Swaps in a nanobody against ribosomal protein bS20

The target is small ribosomal subunit protein bS20 from Bacteria candidate phyla.

Target sequence: MPIKDAGKKDVRQNERRQVRNLRKKRELHDLIQDFDNAIKDEKFAEAEQMLPTIQKKLDKASNSFLKRGRAQRKVSRLNKRLNTAKASA

Starting nanobody, numbered sequentially along the chain: EVQLVESGGGLVQPGGSLRLSCTASGMSGFILKMGWYRQAPGNQRELAATITGAGRTKYADSVKGRFTISRDKNTVYLQMNSLKPEDTAVYYCHLLLMPLGDPGVDYWGQGTQVTVSS

A model of the two together, with the target as the first chain:
Amino acid sequence: MPIKDAGKKDVRQNERRQVRNLRKKRELHDLIQDFDNAIKDEKFAEAEQMLPTIQKKLDKASNSFLKRGRAQRKVSRLNKRLNTAKASA
Amino acid sequence: EVQLVESGGGLVQPGGSLRLSCTASGMSGFILKMGWYRQAPGNQRELAATITGAGRTKYADSVKGRFTISRDKNTVYLQMNSLKPEDTAVYYCHLLLMPLGDPGVDYWGQGTQVTVSS
Repeated sequence: MPIKDAGKKDVRQNERRQVRNLRKKRELHDLIQDFDNAIKDEKFAEAEQMLPTIQKKLDKASNSFLKRGRAQRKVSRLNKRLNTAKASA
Repeated sequence: EVQLVESGGGLVQPGGSLRLSCTASGMSGFILKMGWYRQAPGNQRELAATITGAGRTKYADSVKGRFTISRDKNTVYLQMNSLKPEDTAVYYCHLLLMPLGDPGVDYWGQGTQVTVSS
């Protein structure tokens, strides 16, 4: 039985998963940065429209590389950031 | 740790001018708003002037046309012209910061005394 073939497949699968997760982390980071940039520019309607997409990506991340508690806290913090900024404008 | 360093207060005659400055340091995230609030003896602290990160300004009615707020990066300036005795107060720098990953946080300076006396 080719033990090398089984071990080689496992290494390739782990490498692909790591690449996908890194790409997803970068996407999420960039979208949250865009949200904060919209707040900086006082484009609150645009920032608010981003929240459903960010929440969907955080929910998907909670199934793979991010604990659900951390995902829920991130969403809560983003909502609070928007509300604080709107109240201060 | 966030620090606010204020300067520019003092004693001036009516009709005179002063320029206050306040530099924020030790921050993460971005500045939502900076400004100046003032408190005269026996009064509540009140807004004098604010400026947002996007450059939008607000002034108390009592200072409009005489005070000008401006910002350069992490430093806010208050140019105070045509000063009156009723402008006598302690002036506090205010920072509303949007830290990385957190809701907004307010910071206050120690205050600088402005005295307008004939």

The structures here are computed rather than measured, so every effect on binding is a prediction.

The first mutant, D102Y in the binder's CDR3, is predicted to be strongly deleterious. In the starting design, D102 hydrogen-bonds through its backbone to target R81, but with tyrosine the complex cannot be modeled reliably. A small acid may suit this basic stretch of target helix better than a bulky ring. The starting design remains the incumbent.

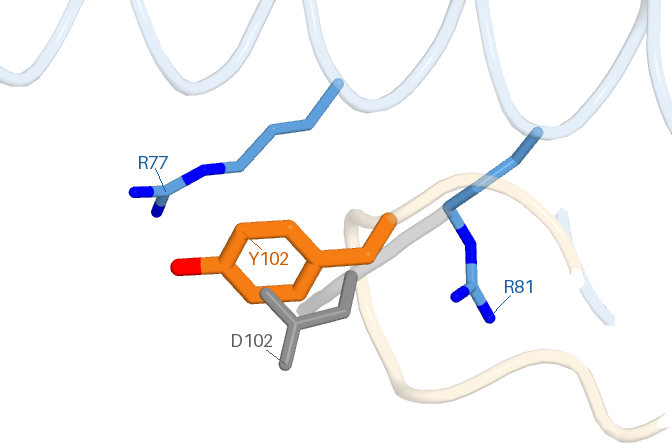
D102Y overlaid on the earlier pose near target R77 and R81, with the old side chain gray, the new one orange and target residues blue. Dashes in these pictures mark polar contacts in a single prediction; only those that persist from model to model count as bonds in the text.

K33R in CDR1, G53S in CDR2 and M98L in CDR3 are together expected to hurt. R33 keeps the lysine's hydrogen bond to the backbone of target S88 and adds bonds to that residue's side chain and the A85 backbone, while S53 newly reaches the target K40 backbone. However, L98 loses methionine's contact with target T84, binder F30 leaves target D36 and I39, and binder A54 leaves target E42. The lost packing seems to outweigh the added hydrogen bonds.

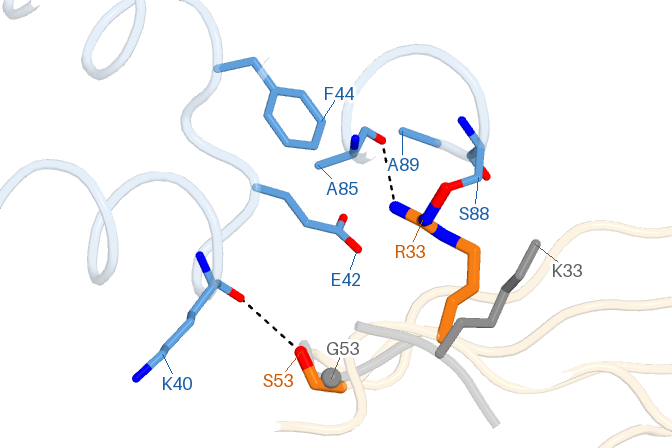
K33R and G53S with target K40, E42, A85 and S88.

With A54D in CDR2, computed binding goes down sharply. The alanine rests against target E42, and the mutant has no dependable binding geometry. Repulsion from E42 and its neighbor D41 is a likely cause.

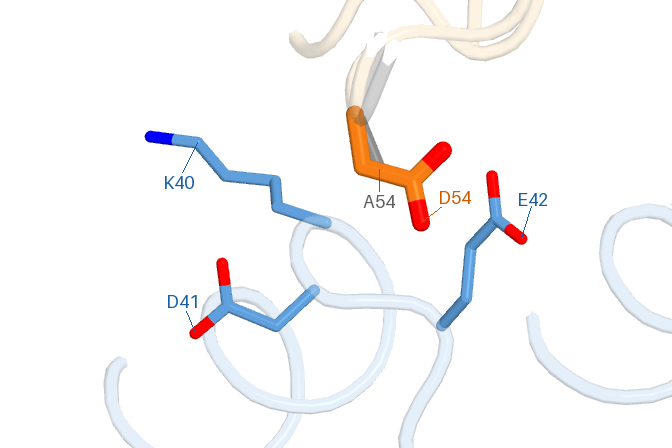
A54D overlaid on the earlier pose beside target K40, D41 and E42.

Combining A54R with the CDR3 swaps D102Y and P103V is predicted to be very harmful. The old residues meet target E42, R81 and K80, respectively, and the new ones cannot be placed with confidence. D102Y is damaging enough alone to account for this, so little is learned about the other two.

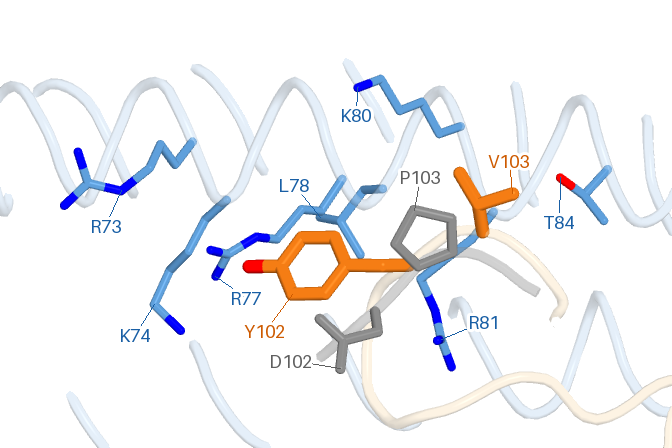
P103V and D102Y overlaid on the earlier pose near target R77, K80 and R81.

The pair K33D and P103E is expected to reduce affinity greatly. It replaces the lysine that bonds to the target S88 backbone and the proline lying against target K80, and no trustworthy complex emerges. Aspartate cannot donate the lysine's hydrogen bond, though either swap could be responsible.

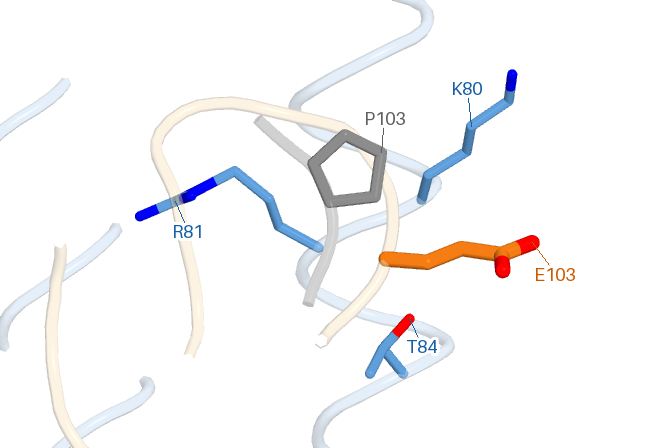
P103E overlaid on the earlier pose near target K80, R81 and T84.

F30L in CDR1 is expected to hurt badly. The phenylalanine covers target D36, I39 and K40, and with leucine the docking becomes uncertain. Leucine is also hydrophobic, so the ring's size and flat face probably matter on this helix.

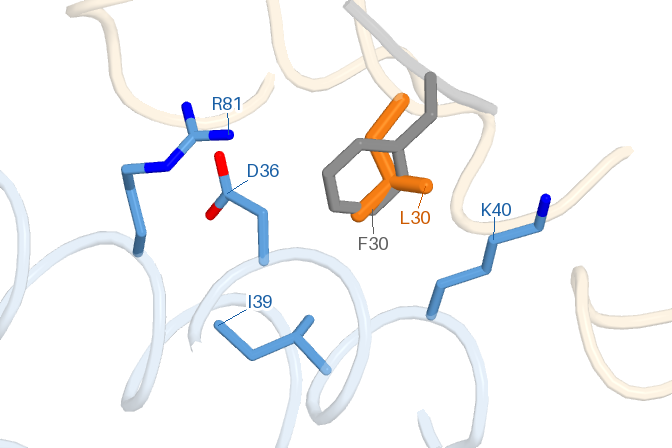
F30L with target D36, I39, K40 and R81.

Computed binding falls steeply for the CDR3 mutant carrying P99L, G101R and D102Q. In the incumbent, the backbones of P99 and D102 bond to target R81, and G101 grazes target R77 and R81. The mutant has no reliable placement. Adding positive charge and removing an acid beside these arginines may be unfavorable, as may losing proline's rigidity.

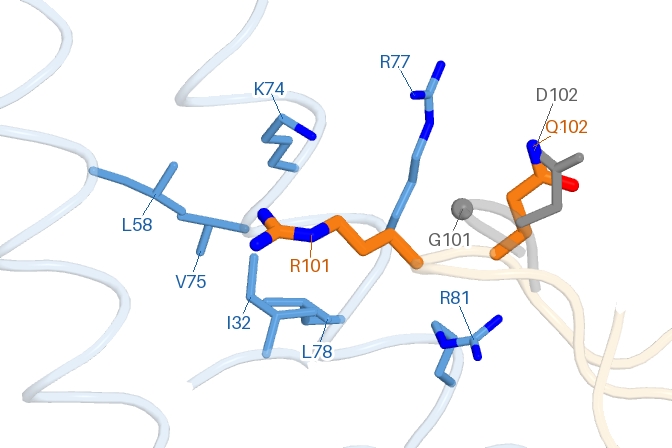
D102Q and G101R overlaid on the earlier pose near target K74, R77 and R81.

F30L joined by L96V and G101S in CDR3 is predicted to be highly deleterious. Binder L96 only brushes target S88, and G101 is similarly peripheral. The modeled complex is again unreliable, which the loss of the F30 ring could explain by itself.

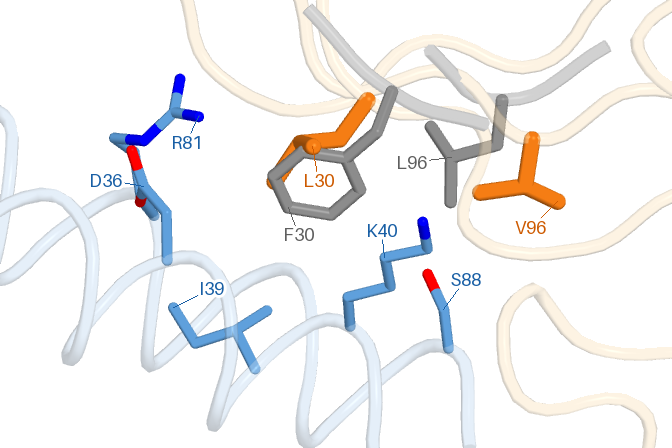
F30L and L96V with target D36, I39, K40 and S88.

A54S is predicted to be neutral. Serine trades alanine's packing against target E42 for a hydrogen bond to it, apparently an even exchange. The starting design stays the incumbent.

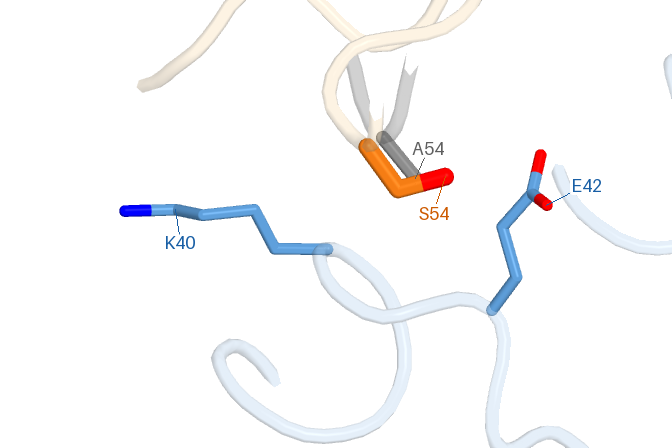
A54S beside target K40 and E42.

K58N in CDR2 together with P103V is expected to help. Neither residue at binder position 58 makes a lasting target contact. V103 keeps proline's contact with target K80 and extends to R77, plausibly nestling against the hydrocarbon stems of these basic side chains. Binder L32 also gains contact with target T84. The valine offers the more visible explanation, but neither swap is tested alone. This mutant becomes the incumbent.

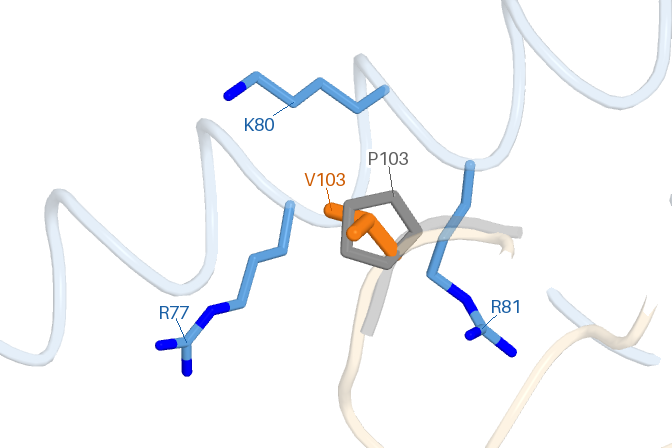
P103V with target R77, K80 and R81.

A mutant with F30Y, R56V and M98W, one swap in each CDR, is expected to weaken binding severely. It adds a hydroxyl to the ring against target I39, removes the salt bridge from binder R56 to target E42, and puts a bulky indole where methionine meets target R81. No credible pose results, and the blame cannot be divided.

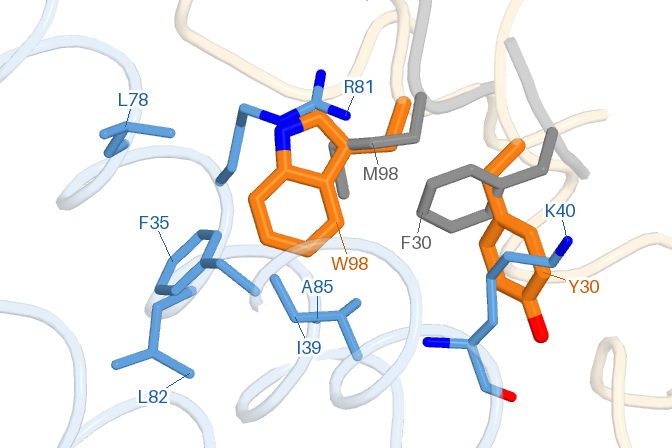
F30Y and M98W overlaid on the earlier pose near target I39, K40, R81 and A85.

For R56Y, L96P and V103E together, computed binding drops a long way. In the incumbent, R56 pairs with target E42 and touches A89, L96 now lies against target T84, and V103 against R77 and K80. The mutant's position on the target is unresolved. Losing the salt bridge, distorting the base of CDR3 with proline or charging a packing position could each contribute.

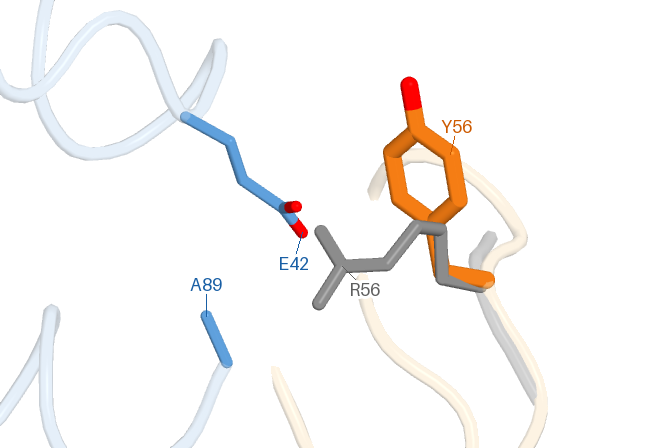
R56Y overlaid on the earlier pose near target E42 and A89.

L32F in CDR1 is predicted to be beneficial. Leucine touches target T84 and A85, whereas phenylalanine gives up T84 and spans I39, E42, F44, A85 and S88. The larger ring appears to fill a partly hydrophobic space between two target helices. Around it, binder K33 gains a hydrogen bond to target S88, T52 settles against target E42, and M98 regains target T84, which it lacks in the preceding incumbent. The swap is carried forward.

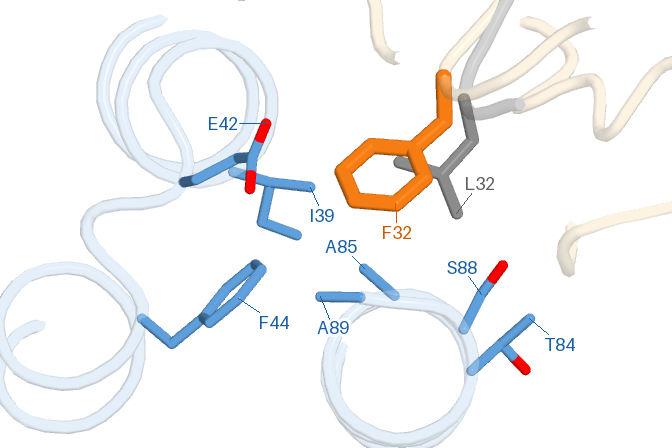
L32F with target I39, E42, F44, A85 and S88.

G101D leaves computed binding about level. Where glycine only skims target R77 and R81, aspartate forms a salt bridge with target K74 and bonds through its backbone to R77. The cost of shedding water or losing glycine's flexibility may offset these gains. The incumbent keeps G101.

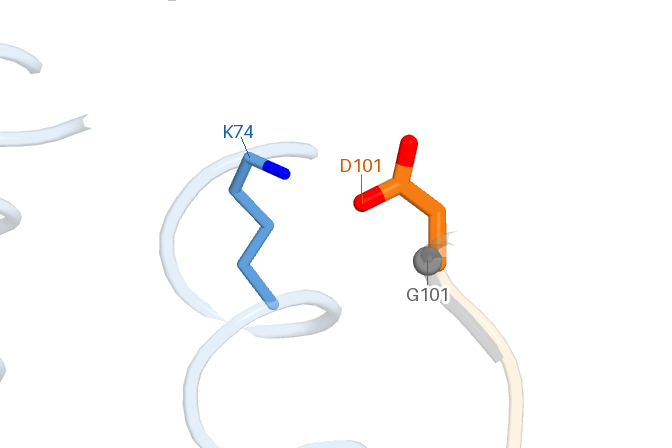
G101D with target K74.

The CDR3 swaps M98L, D102F and V103G are jointly predicted to be very harmful. L98 holds target R81 and adds a backbone bond to it, but loses T84 and A85. F102 keeps the backbone bond to R81 and leans on R77, while G103 abandons valine's packing with R77 and K80. Binder F32 gains target A89, but F30 slips off D36 and I39. Thinner packing on both helices is a plausible cause.

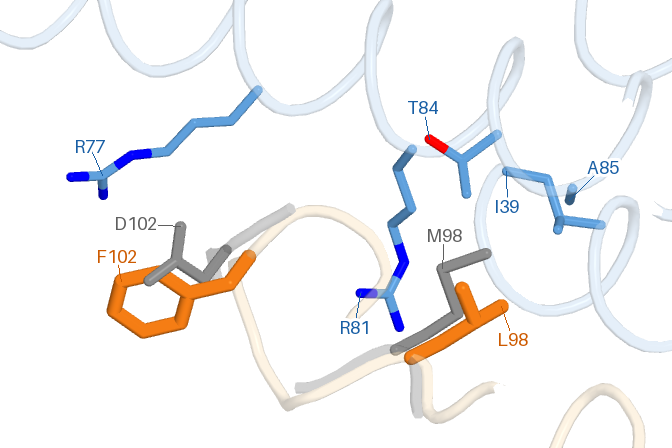
M98L and D102F with target R77, R81, T84 and A85.

P99R is expected to reduce affinity. The backbone hydrogen bond to target R81 survives, but the binder shifts on the target. Proline may be holding CDR3 in a useful shape.

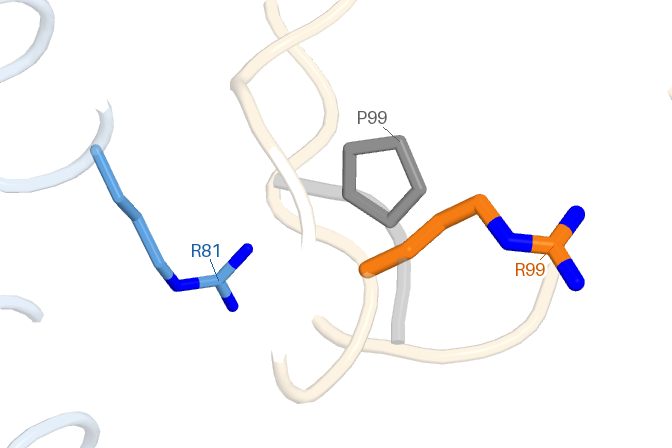
P99R with target R81.

T52H and A54R in CDR2, combined with G101D, are expected to enhance affinity. H52 stays against target E42 without threonine's hydrogen bond. R54 leaves alanine's contact with E42 to lie along target K40 and D41, forming a salt bridge with D41 despite the nearby positive charge of K40. D101 pairs with target K74. Binder F32 picks up target A89 as R56 lets it go. Since G101D alone is predicted to be neutral, the CDR2 swaps probably contribute, though their shares are unknown. All three enter the incumbent.

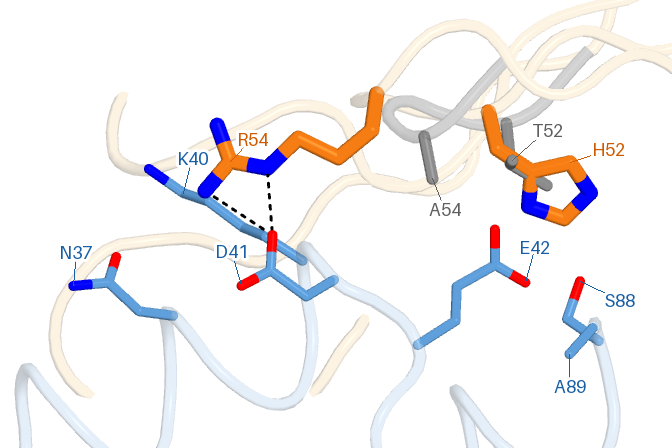
A54R and T52H with target K40, D41 and E42.

P99D is predicted to be severely deleterious. Proline bonds through its backbone to target R81, and with aspartate no convincing complex forms, although the charges are opposite. As both a base and an acid are expected to hurt here, loop shape likely matters more than charge.

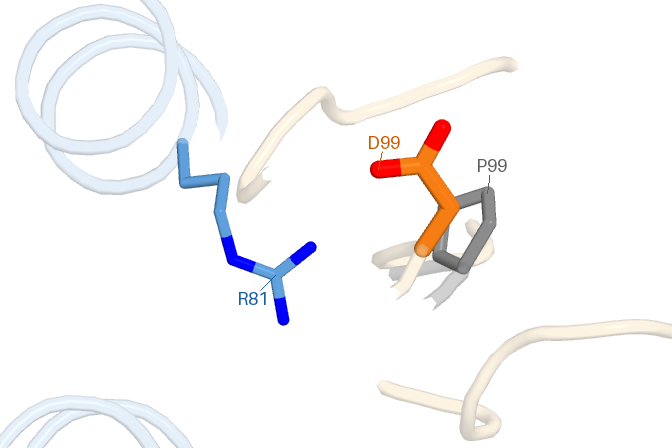
P99D overlaid on the earlier pose near target R81.

With D101E, computed binding goes down. Glutamate retains the salt bridge to target K74 and adds a backbone bond to R77, so the contacts do not explain the decline. The incumbent keeps D101.

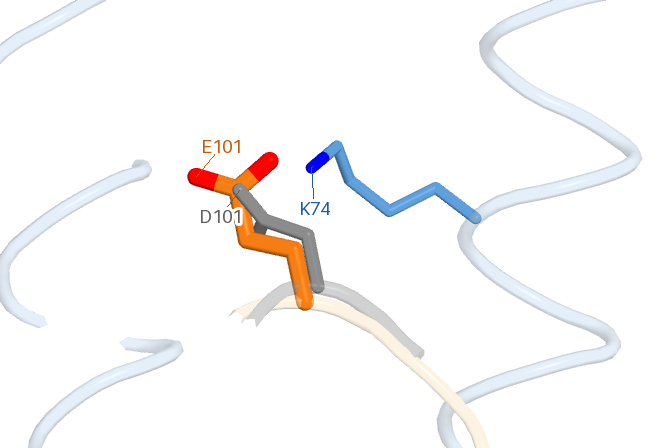
D101E with target K74.

The best design overall carries L32F, T52H, A54R, K58N, G101D and P103V. It has a confidently modeled interface and is predicted to bind far better than the start.

Final sequence: EVQLVESGGGLVQPGGSLRLSCTASGMSGFIFKMGWYRQAPGNQRELAATIHGRGRTNYADSVKGRFTISRDKNTVYLQMNSLKPEDTAVYYCHLLLMPLDDVGVDYWGQGTQVTVSS

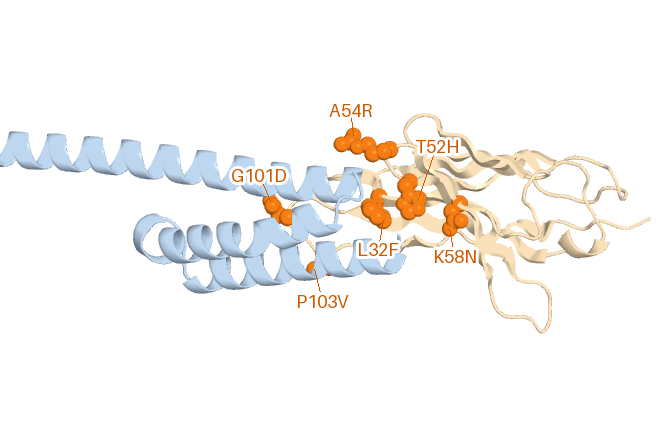
The final complex, with the target pale blue, the binder pale orange and side chains that differ from the start as orange spheres.

For this target, the predictions favor aromatic rings in CDR1: binder F30 over target D36, I39 and K40, and F32 between I39, F44 and A85. Beside them, binder K33 donates hydrogen bonds to target S88. In CDR2, the favored design faces the acidic target residues D41 and E42 with R54 and R56, and rests H52 against E42. Along the basic target helix, it uses nonpolar side chains in CDR3, with L96 at T84, M98 across R81, T84 and A85, and V103 against R77 and K80. Binder P99 and D102 are best kept, their backbones bonding to target R81, and position 101 accepts an aspartate toward target K74.

The single swaps that the predictions disfavor are leucine at binder position 30, aspartate at 54, arginine or aspartate at 99, glutamate in place of aspartate at 101, and tyrosine at 102. Replacing R56 or M98, or putting glutamate at 103, also looks risky, though only as part of combined mutants. An extra hydrogen bond or salt bridge does not by itself ensure better computed binding, least of all when packing is lost with it.